# Reviewing a nanobody against the YhcG N-terminal domain-containing protein of *Variovorax* sp. PBS-H4

## The surface under the binder

The binder, a nanobody (VHH), covers a mostly helical face of the target, where aromatic and aliphatic side chains sit among arginines and a few polar groups. The target sequence may be one domain of the full protein. Every structure and every verdict on binding here is computed; nothing has been measured at the bench.

Target: MATRKSPVSRKSQKPIGAQALVDDIRSLIADARLHVATTANATLTLLYWRVGQRIRTEVLGGDRAEYGEQIVVTLSRQLSAEHGSGFSDKNLRRMIQFAEVFPDEKIFAHRLCFSYEP

Starting binder: EVQLLESGGGLVQPGGSLRLSCAASGRTDDILIMAWFRQAPGKERELVSEILWFGATNYADSVKGRFTISRDNSKNTLYLQMNSLKPEDTAVYYCNAFVPRGRGYIDYWGQGTLVTVSS

Predicted complex (target, then binder):
Amino acid sequence: MATRKSPVSRKSQKPIGAQALVDDIRSLIADARLHVATTANATLTLLYWRVGQRIRTEVLGGDRAEYGEQIVVTLSRQLSAEHGSGFSDKNLRRMIQFAEVFPDEKIFAHRLCFSYEP
Amino acid sequence: EVQLLESGGGLVQPGGSLRLSCAASGRTDDILIMAWFRQAPGKERELVSEILWFGATNYADSVKGRFTISRDNSKNTLYLQMNSLKPEDTAVYYCNAFVPRGRGYIDYWGQGTLVTVSS
């Protein structure tokens, strides 16, 4: 069931309830789209941080950069085929940098204004 | 080596709108997060909004629904559209670029642009 807000009526020449109704529905759609976008942003941000962290732990701190490079290329090919260009080589490297800068969950949540309740 | 230049600040009535711009130059490919902060007189600098390299955005609760951050990558320019402005939005607004460096990071800051919301 959609939640509905009553519009503020205008004193005018004839009842134009259809336009007020259209405006109300536009607001409902905009609110819902904003909520979906906000939720998706938070989820994707956490996903990318966790992917970056998991890759970092695989390469054990990165002293042997060639192994890390091969892992990233392999992951990019497989994940891009399954999930699209969001998992390109470049984007995976950004996820690793993201996790390096925010090495634990509390620092990550606190810095990015991410709504996170422990 | 990132330079940030803000513009678009000014005096506006409550309920009005402004659009801030921040032109980024230098080594902009290394930027992980771009953000707007603000500092009101007598207060600490606070995060207003940010946009991550993949396009995700976050907003402080006090500006949600009124402010919109966006970025034009072709121009290396960050924007803040501020609608329904209130007197408490009065502050110097700073553009920020968050750049990874080694195992840490560097924040780059613009010089700031003053926004005054007053009757």

Numbering simply counts along each chain, so it does not follow an antibody scheme. Both chains have a Phe98, so the owner is always stated.

In the starting model, CDR2 does most of the work. Binder Trp53 lies against target Tyr48, Arg94, Met95 and Phe98 and hydrogen-bonds to Asn91, while binder Phe54 fills in against target Leu44, Thr45 and Tyr48. Binder Glu50 forms a salt bridge with target Arg111. CDR3 covers target Val101 and its neighbors, and CDR1 reaches target Arg94, Phe98 and Phe102. This design is the first parent.

## Around target Phe98, and the base of CDR1

The first mutant carries L32F, L52A, F98L and P100G. As a result of these four edits, predicted affinity toward the target is lost. Phe32 in CDR1 gains contacts with target Arg94, Gln97 and Val101 while keeping Phe98. Elsewhere contact thins: Ala52 leaves target Phe98, Leu98 keeps only Phe102 of three former partners, and Gly100 merely grazes Gln97 and Val101. The Trp53 hydrogen bond to target Asn91 also goes. Lost side-chain bulk may outweigh the gain at Phe32, but the four edits cannot be separated. The parent stays.

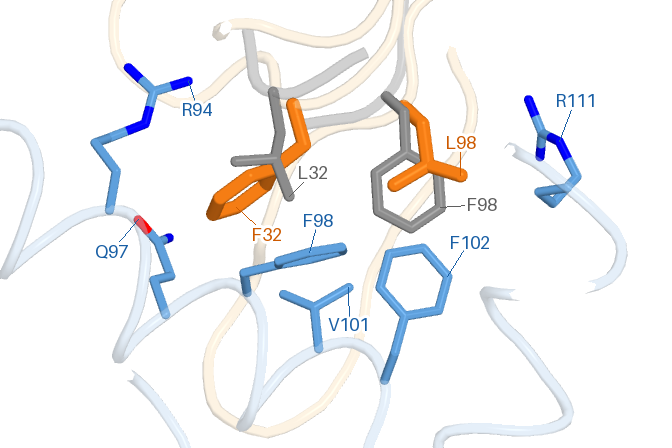
Close-up of L32F and F98L near target Arg94, Gln97, Phe98, Val101, Phe102 and Arg111, with the old side chains gray, the new ones orange and the target's residues blue. Here and below, any dashes link polar atoms that lie close in one sampled model; some don't hold up in repeat predictions, and the text doesn't count them.

The next mutant has one edit, A35Q, at the base of CDR1. Set against the parent, its modelled binding to the target is found to be superior. Ala35 has no steady target contact; the Gln35 side chain hydrogen-bonds to the backbone of target Arg111. Nearby, binder Leu47 and Glu50 gain contacts with target Leu112 and Cys113. A polar amide probably helps because it can hydrogen-bond where alanine's methyl group cannot. A35Q is carried forward.

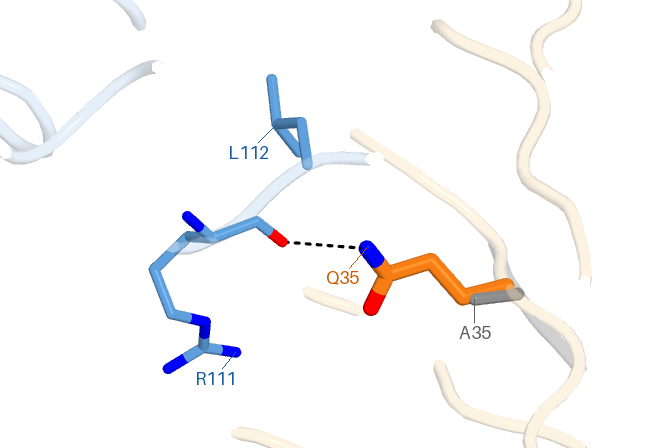
Close-up of A35Q beside target Arg111 and Leu112.

Now L52F, W53F, T57R and F98S go in together. The combination appears to impair binding to the target severely, by prediction. In the parent, Trp53 holds its broad patch and Asn91, Thr57 hydrogen-bonds through its backbone to target Asn41, and binder Phe98 covers target Val101, Phe102 and Arg111. Leu52 only skims Thr45 and Phe98. The mutant has no reliable modelled pose, so its contacts cannot explain the result or divide the blame. The parent is kept.

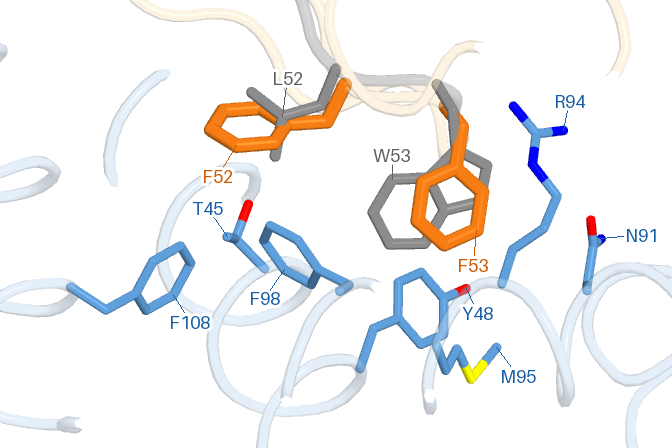
Close-up of W53F and L52F with target Thr45, Tyr48, Asn91, Arg94, Met95, Phe98 and Phe108.

## The tip of CDR1 and the end of CDR3

I31E places an acid at the tip of CDR1. Should it be adopted, the target is expected to be held about equally tightly. Ile31 just brushes target Arg94, whereas Glu31 hydrogen-bonds to Arg94 through its backbone. Next door, Leu32 swaps target Phe98 for Gln97. Since the new bond does not use the side chain, the acid itself may matter little here. The parent does not change.

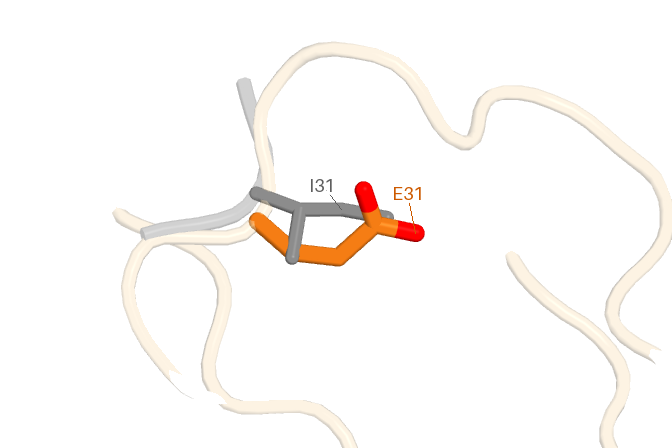
Close-up of I31E, with no target residue close enough to be drawn.

Entry for the G104S variant of this binder, late in CDR3. Verdict: improved binder, by prediction. Gly104 lightly touches target Val101, and so does Ser104; meanwhile Ile33 loses its contact with target Phe102. The contacts therefore do not account for the gain. One possibility is that serine makes the loop less flexible than glycine does. G104S joins the parent.

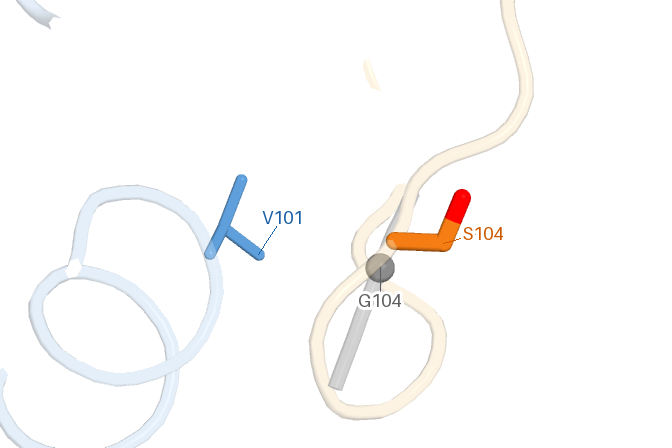
Close-up of G104S near target Val101.

## The CDR2 ridge

The following mutant combines D29E, L52F, F54Y and A56R. As a result of this set, predicted affinity toward the target is lost. Glu29 keeps the backbone hydrogen bond to target Arg94 that Asp29 makes. Phe52 packs properly against Thr45 and Phe98, and Tyr54 adds hydrogen bonds to Thr45 while still covering Leu44 and Tyr48. Arg56, however, gives up Ala56's contact with target Asn41, and Thr57 loses its backbone hydrogen bond to that same residue. A long, charged side chain may fit poorly where alanine sat, though no single edit is isolated. The parent remains in place.

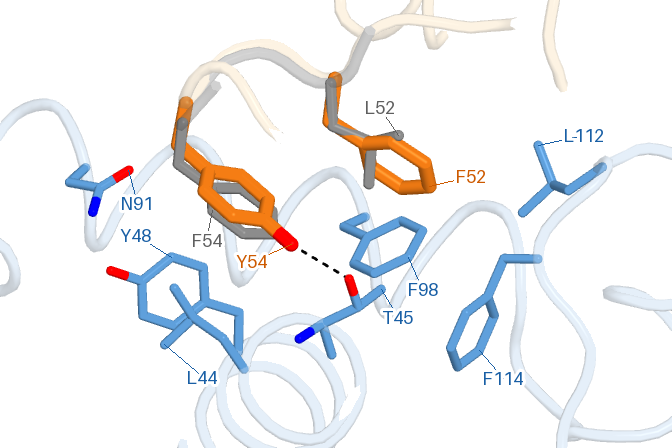
Close-up of F54Y and L52F with target Leu44, Thr45, Tyr48, Asn91, Phe98, Leu112 and Phe114.

L52F returns with new company: Y59D, F98L and Y105K. Set against the parent, this mutant is found to be superior in predicted binding. Phe52 now packs on target Thr45, Phe98 and Leu112. Asp59 has no steady target contact, where Tyr59 only grazed Cys113. Leu98 touches Val101 and Phe102 more lightly than binder Phe98 did, and Lys105 keeps Val101 but drops Tyr105's hydrogen bond to Arg111. Glu50 regains its salt bridge with that arginine. The larger aromatic at position 52 is a plausible contributor, but the credit is shared. All four edits enter the parent.

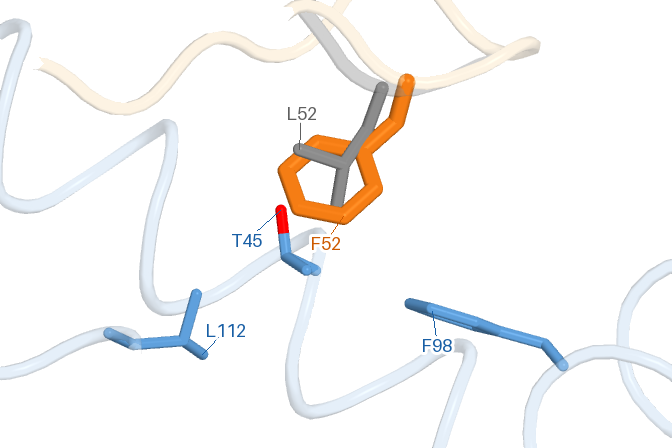
Close-up of L52F with target Thr45, Phe98 and Leu112.

F52W then enlarges that aromatic. It appears to impair binding to the target badly, again by prediction. Trp52 still packs on target Phe98 and Leu112 but leaves Thr45, and the Thr57 hydrogen bond to Asn41 disappears. The indole may simply be too big for this spot. Phe52 stays in the parent.

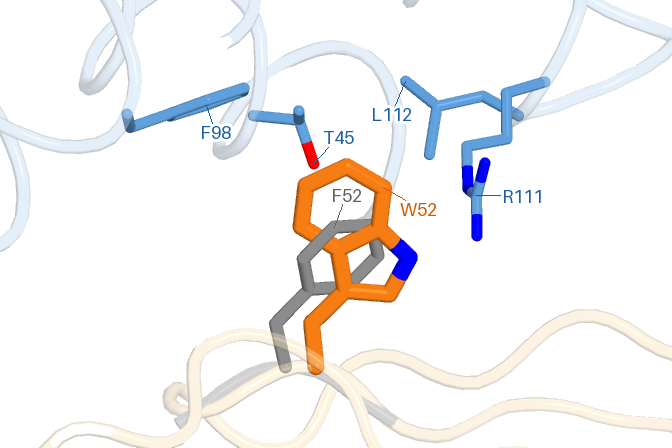
Close-up of F52W with target Thr45, Phe98, Arg111 and Leu112.

## CDR1 and the floor of CDR2

D29N removes a negative charge from CDR1. Should it be adopted, the target is predicted to be held about equally tightly. Asp29 and Asn29 make the same backbone hydrogen bond to target Arg94, so the side chain's charge probably counts for little. The parent is unchanged.

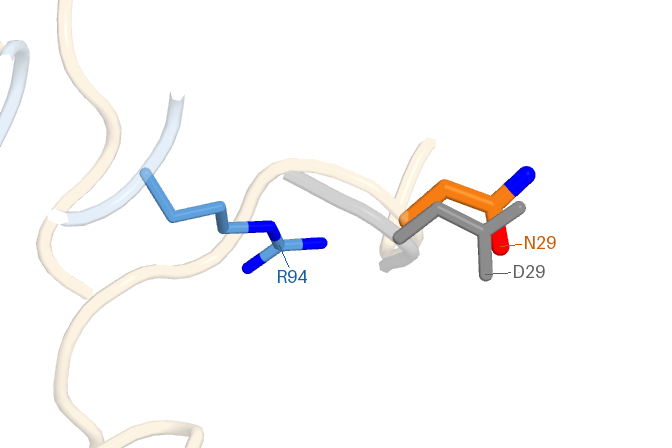
Close-up of D29N beside target Arg94.

Entry for the variant with M34S, Q35A, F52A and D59Y. Verdict: severely impaired binder, as modelled. Ala52 loses all three of Phe52's contacts, to Thr45, Phe98 and Leu112. Gln35's light touch on Arg111 goes as well, while position 34 has no steady target contact before or after. Tyr59 does gain target Phe114. Losing the aromatic ring at 52 is a likely part of the cost, but the edits cannot be told apart. The parent stands.

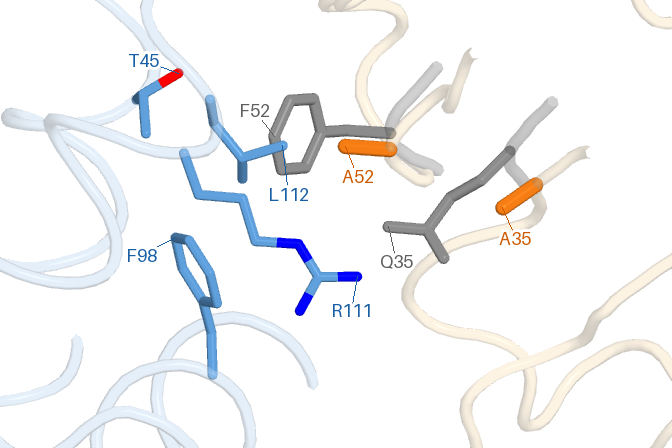
Close-up of F52A and Q35A with target Thr45, Phe98, Arg111 and Leu112.

## Trp53 and Asp59

W53F is now tried alone. As a result of this edit, predicted affinity toward the target is lost by a large margin. Phe53 still packs on target Arg94, Met95 and Phe98, but it gives up Tyr48 and the hydrogen bond to Asn91. Phenylalanine is smaller and has no polar group to replace that bond, which probably explains much of the loss. Trp53 stays.

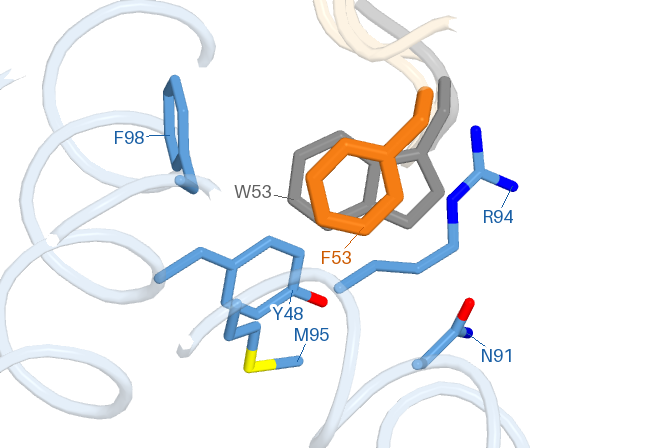
Close-up of W53F with target Tyr48, Asn91, Arg94, Met95 and Phe98.

D59Y, also alone, restores the starting residue at position 59. Set against the parent, it is found to be inferior in predicted binding. Asp59 has no steady target contact and Tyr59 only brushes target Phe114, so the contacts do not explain why the acid is preferred. Asp59 is retained.

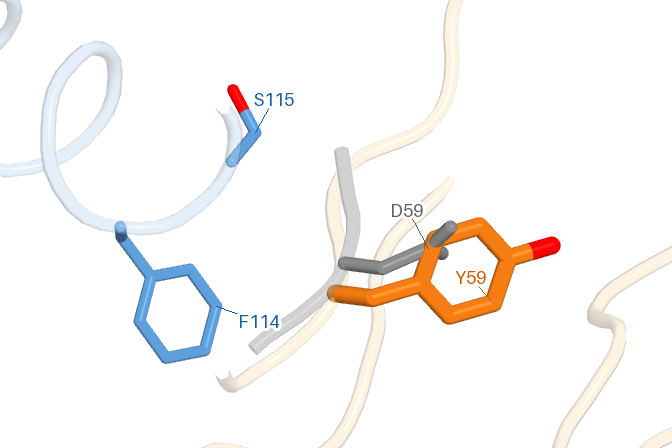
Close-up of D59Y near target Phe114 and Ser115.

## The CDR3 proline and the hydrophobic loops

P100Y puts a large aromatic into CDR3. It appears to impair binding to the target strongly, by prediction. On contacts alone this is surprising: Tyr100 gains a backbone hydrogen bond to target Gln97 and packs on Val101, and binder Arg103 no longer crowds the like-charged Arg56. Losing proline's rigidity may disturb the loop. Pro100 remains in the parent.

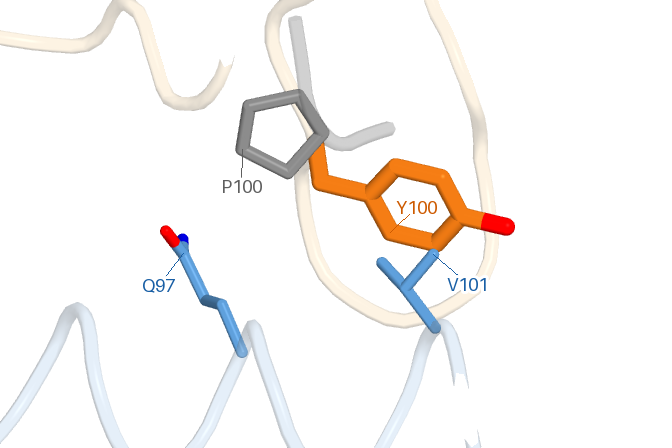
Close-up of P100Y with target Gln97 and Val101.

F52Q tests a polar side chain in CDR2. Should it be adopted, the target is predicted to be held more weakly. Gln52 still packs on target Thr45 but loses Phe98 and Leu112. A polar amide is probably a poor match for those two hydrophobic neighbors. The parent keeps Phe52.

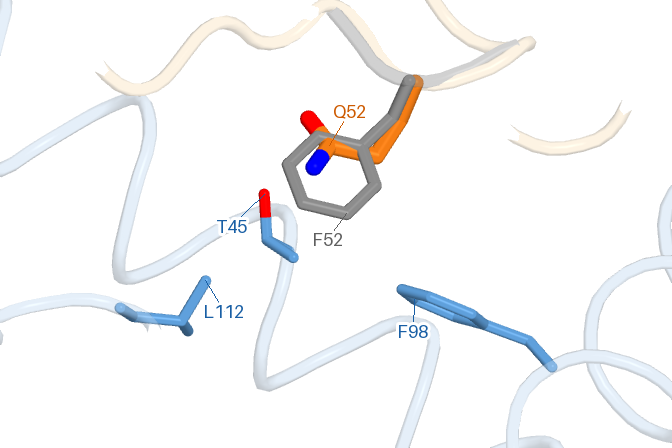
Close-up of F52Q with target Thr45, Phe98 and Leu112.

Entry for the variant with L32E, I33D, L98G and R103D. Verdict: severely impaired binder, by prediction. In the parent, Ile33 packs on target Phe102, Leu32 and Leu98 lightly touch the hydrophobic surface around it, and Arg103 sits near Arg56. No trustworthy pose emerges for the mutant, so its new contacts are unknown. Acids facing the target's phenylalanines are a plausible problem, but the edits are not separated. The parent holds.

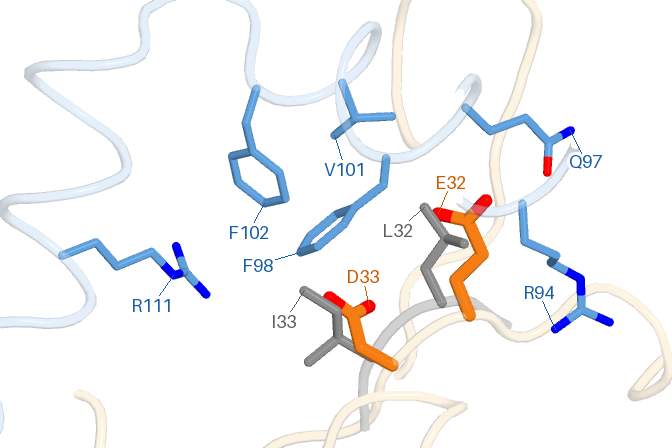
Close-up of L32E and I33D, laid onto the earlier design's pose, with target Arg94, Gln97, Phe98, Val101, Phe102 and Arg111.

F54L trims the other CDR2 phenylalanine. As a result of this edit, predicted affinity toward the target is lost, and heavily. Leu54 keeps target Tyr48 but leaves Leu44 and Thr45, and neighboring Trp53 loses its own contact with Tyr48. Leucine probably cannot cover the area that the aromatic ring does. Phe54 stays.

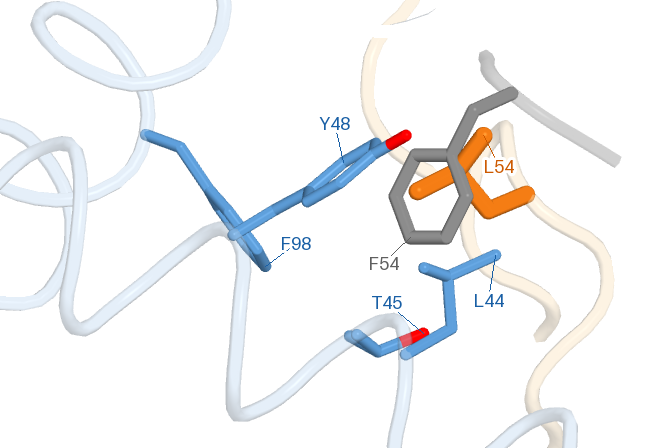
Close-up of F54L with target Leu44, Thr45, Tyr48 and Phe98.

## What this target wants from a binder

The best design overall is the last parent, which carries A35Q, L52F, Y59D, F98L, G104S and Y105K. It is predicted to bind far better than the starting binder.

Final binder: EVQLLESGGGLVQPGGSLRLSCAASGRTDDILIMQWFRQAPGKERELVSEIFWFGATNDADSVKGRFTISRDNSKNTLYLQMNSLKPEDTAVYYCNALVPRGRSKIDYWGQGTLVTVSS

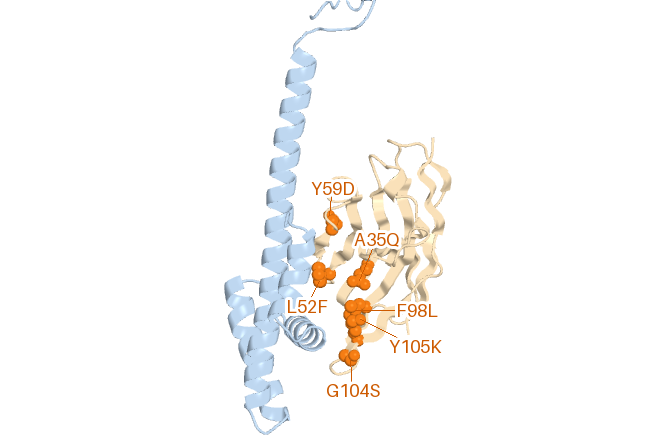
The whole final complex, with the target pale blue, the binder pale orange, and the side chains that differ from the start shown as orange spheres.

The predictions favor an aromatic CDR2 ridge with specific sizes. Position 53 wants tryptophan, for its breadth and its hydrogen bond to target Asn91. Position 54 wants phenylalanine; leucine fails alone, while tyrosine has been seen only in a weaker combination. Position 52 also suits phenylalanine: tryptophan and glutamine each do worse alone, and alanine appears only in losing sets.

Around that ridge, Gln35 is favored over alanine, Asp59 over tyrosine and Ser104 over glycine, although contacts explain only the first. Pro100 is best left alone: tyrosine is costly there, and glycine appears only in a weaker set. Positions 29 and 31 tolerate the single changes tried, and their contacts with target Arg94 run through the backbone.

Some advice is less certain because edits came together. Keeping position 56 small and positions 32 and 33 hydrophobic looks prudent. Leu98 and Lys105 belong to a winning set, but neither has been shown to help by itself. Binder Arg103 still sits near the like-charged target Arg56, and no trial isolates a replacement.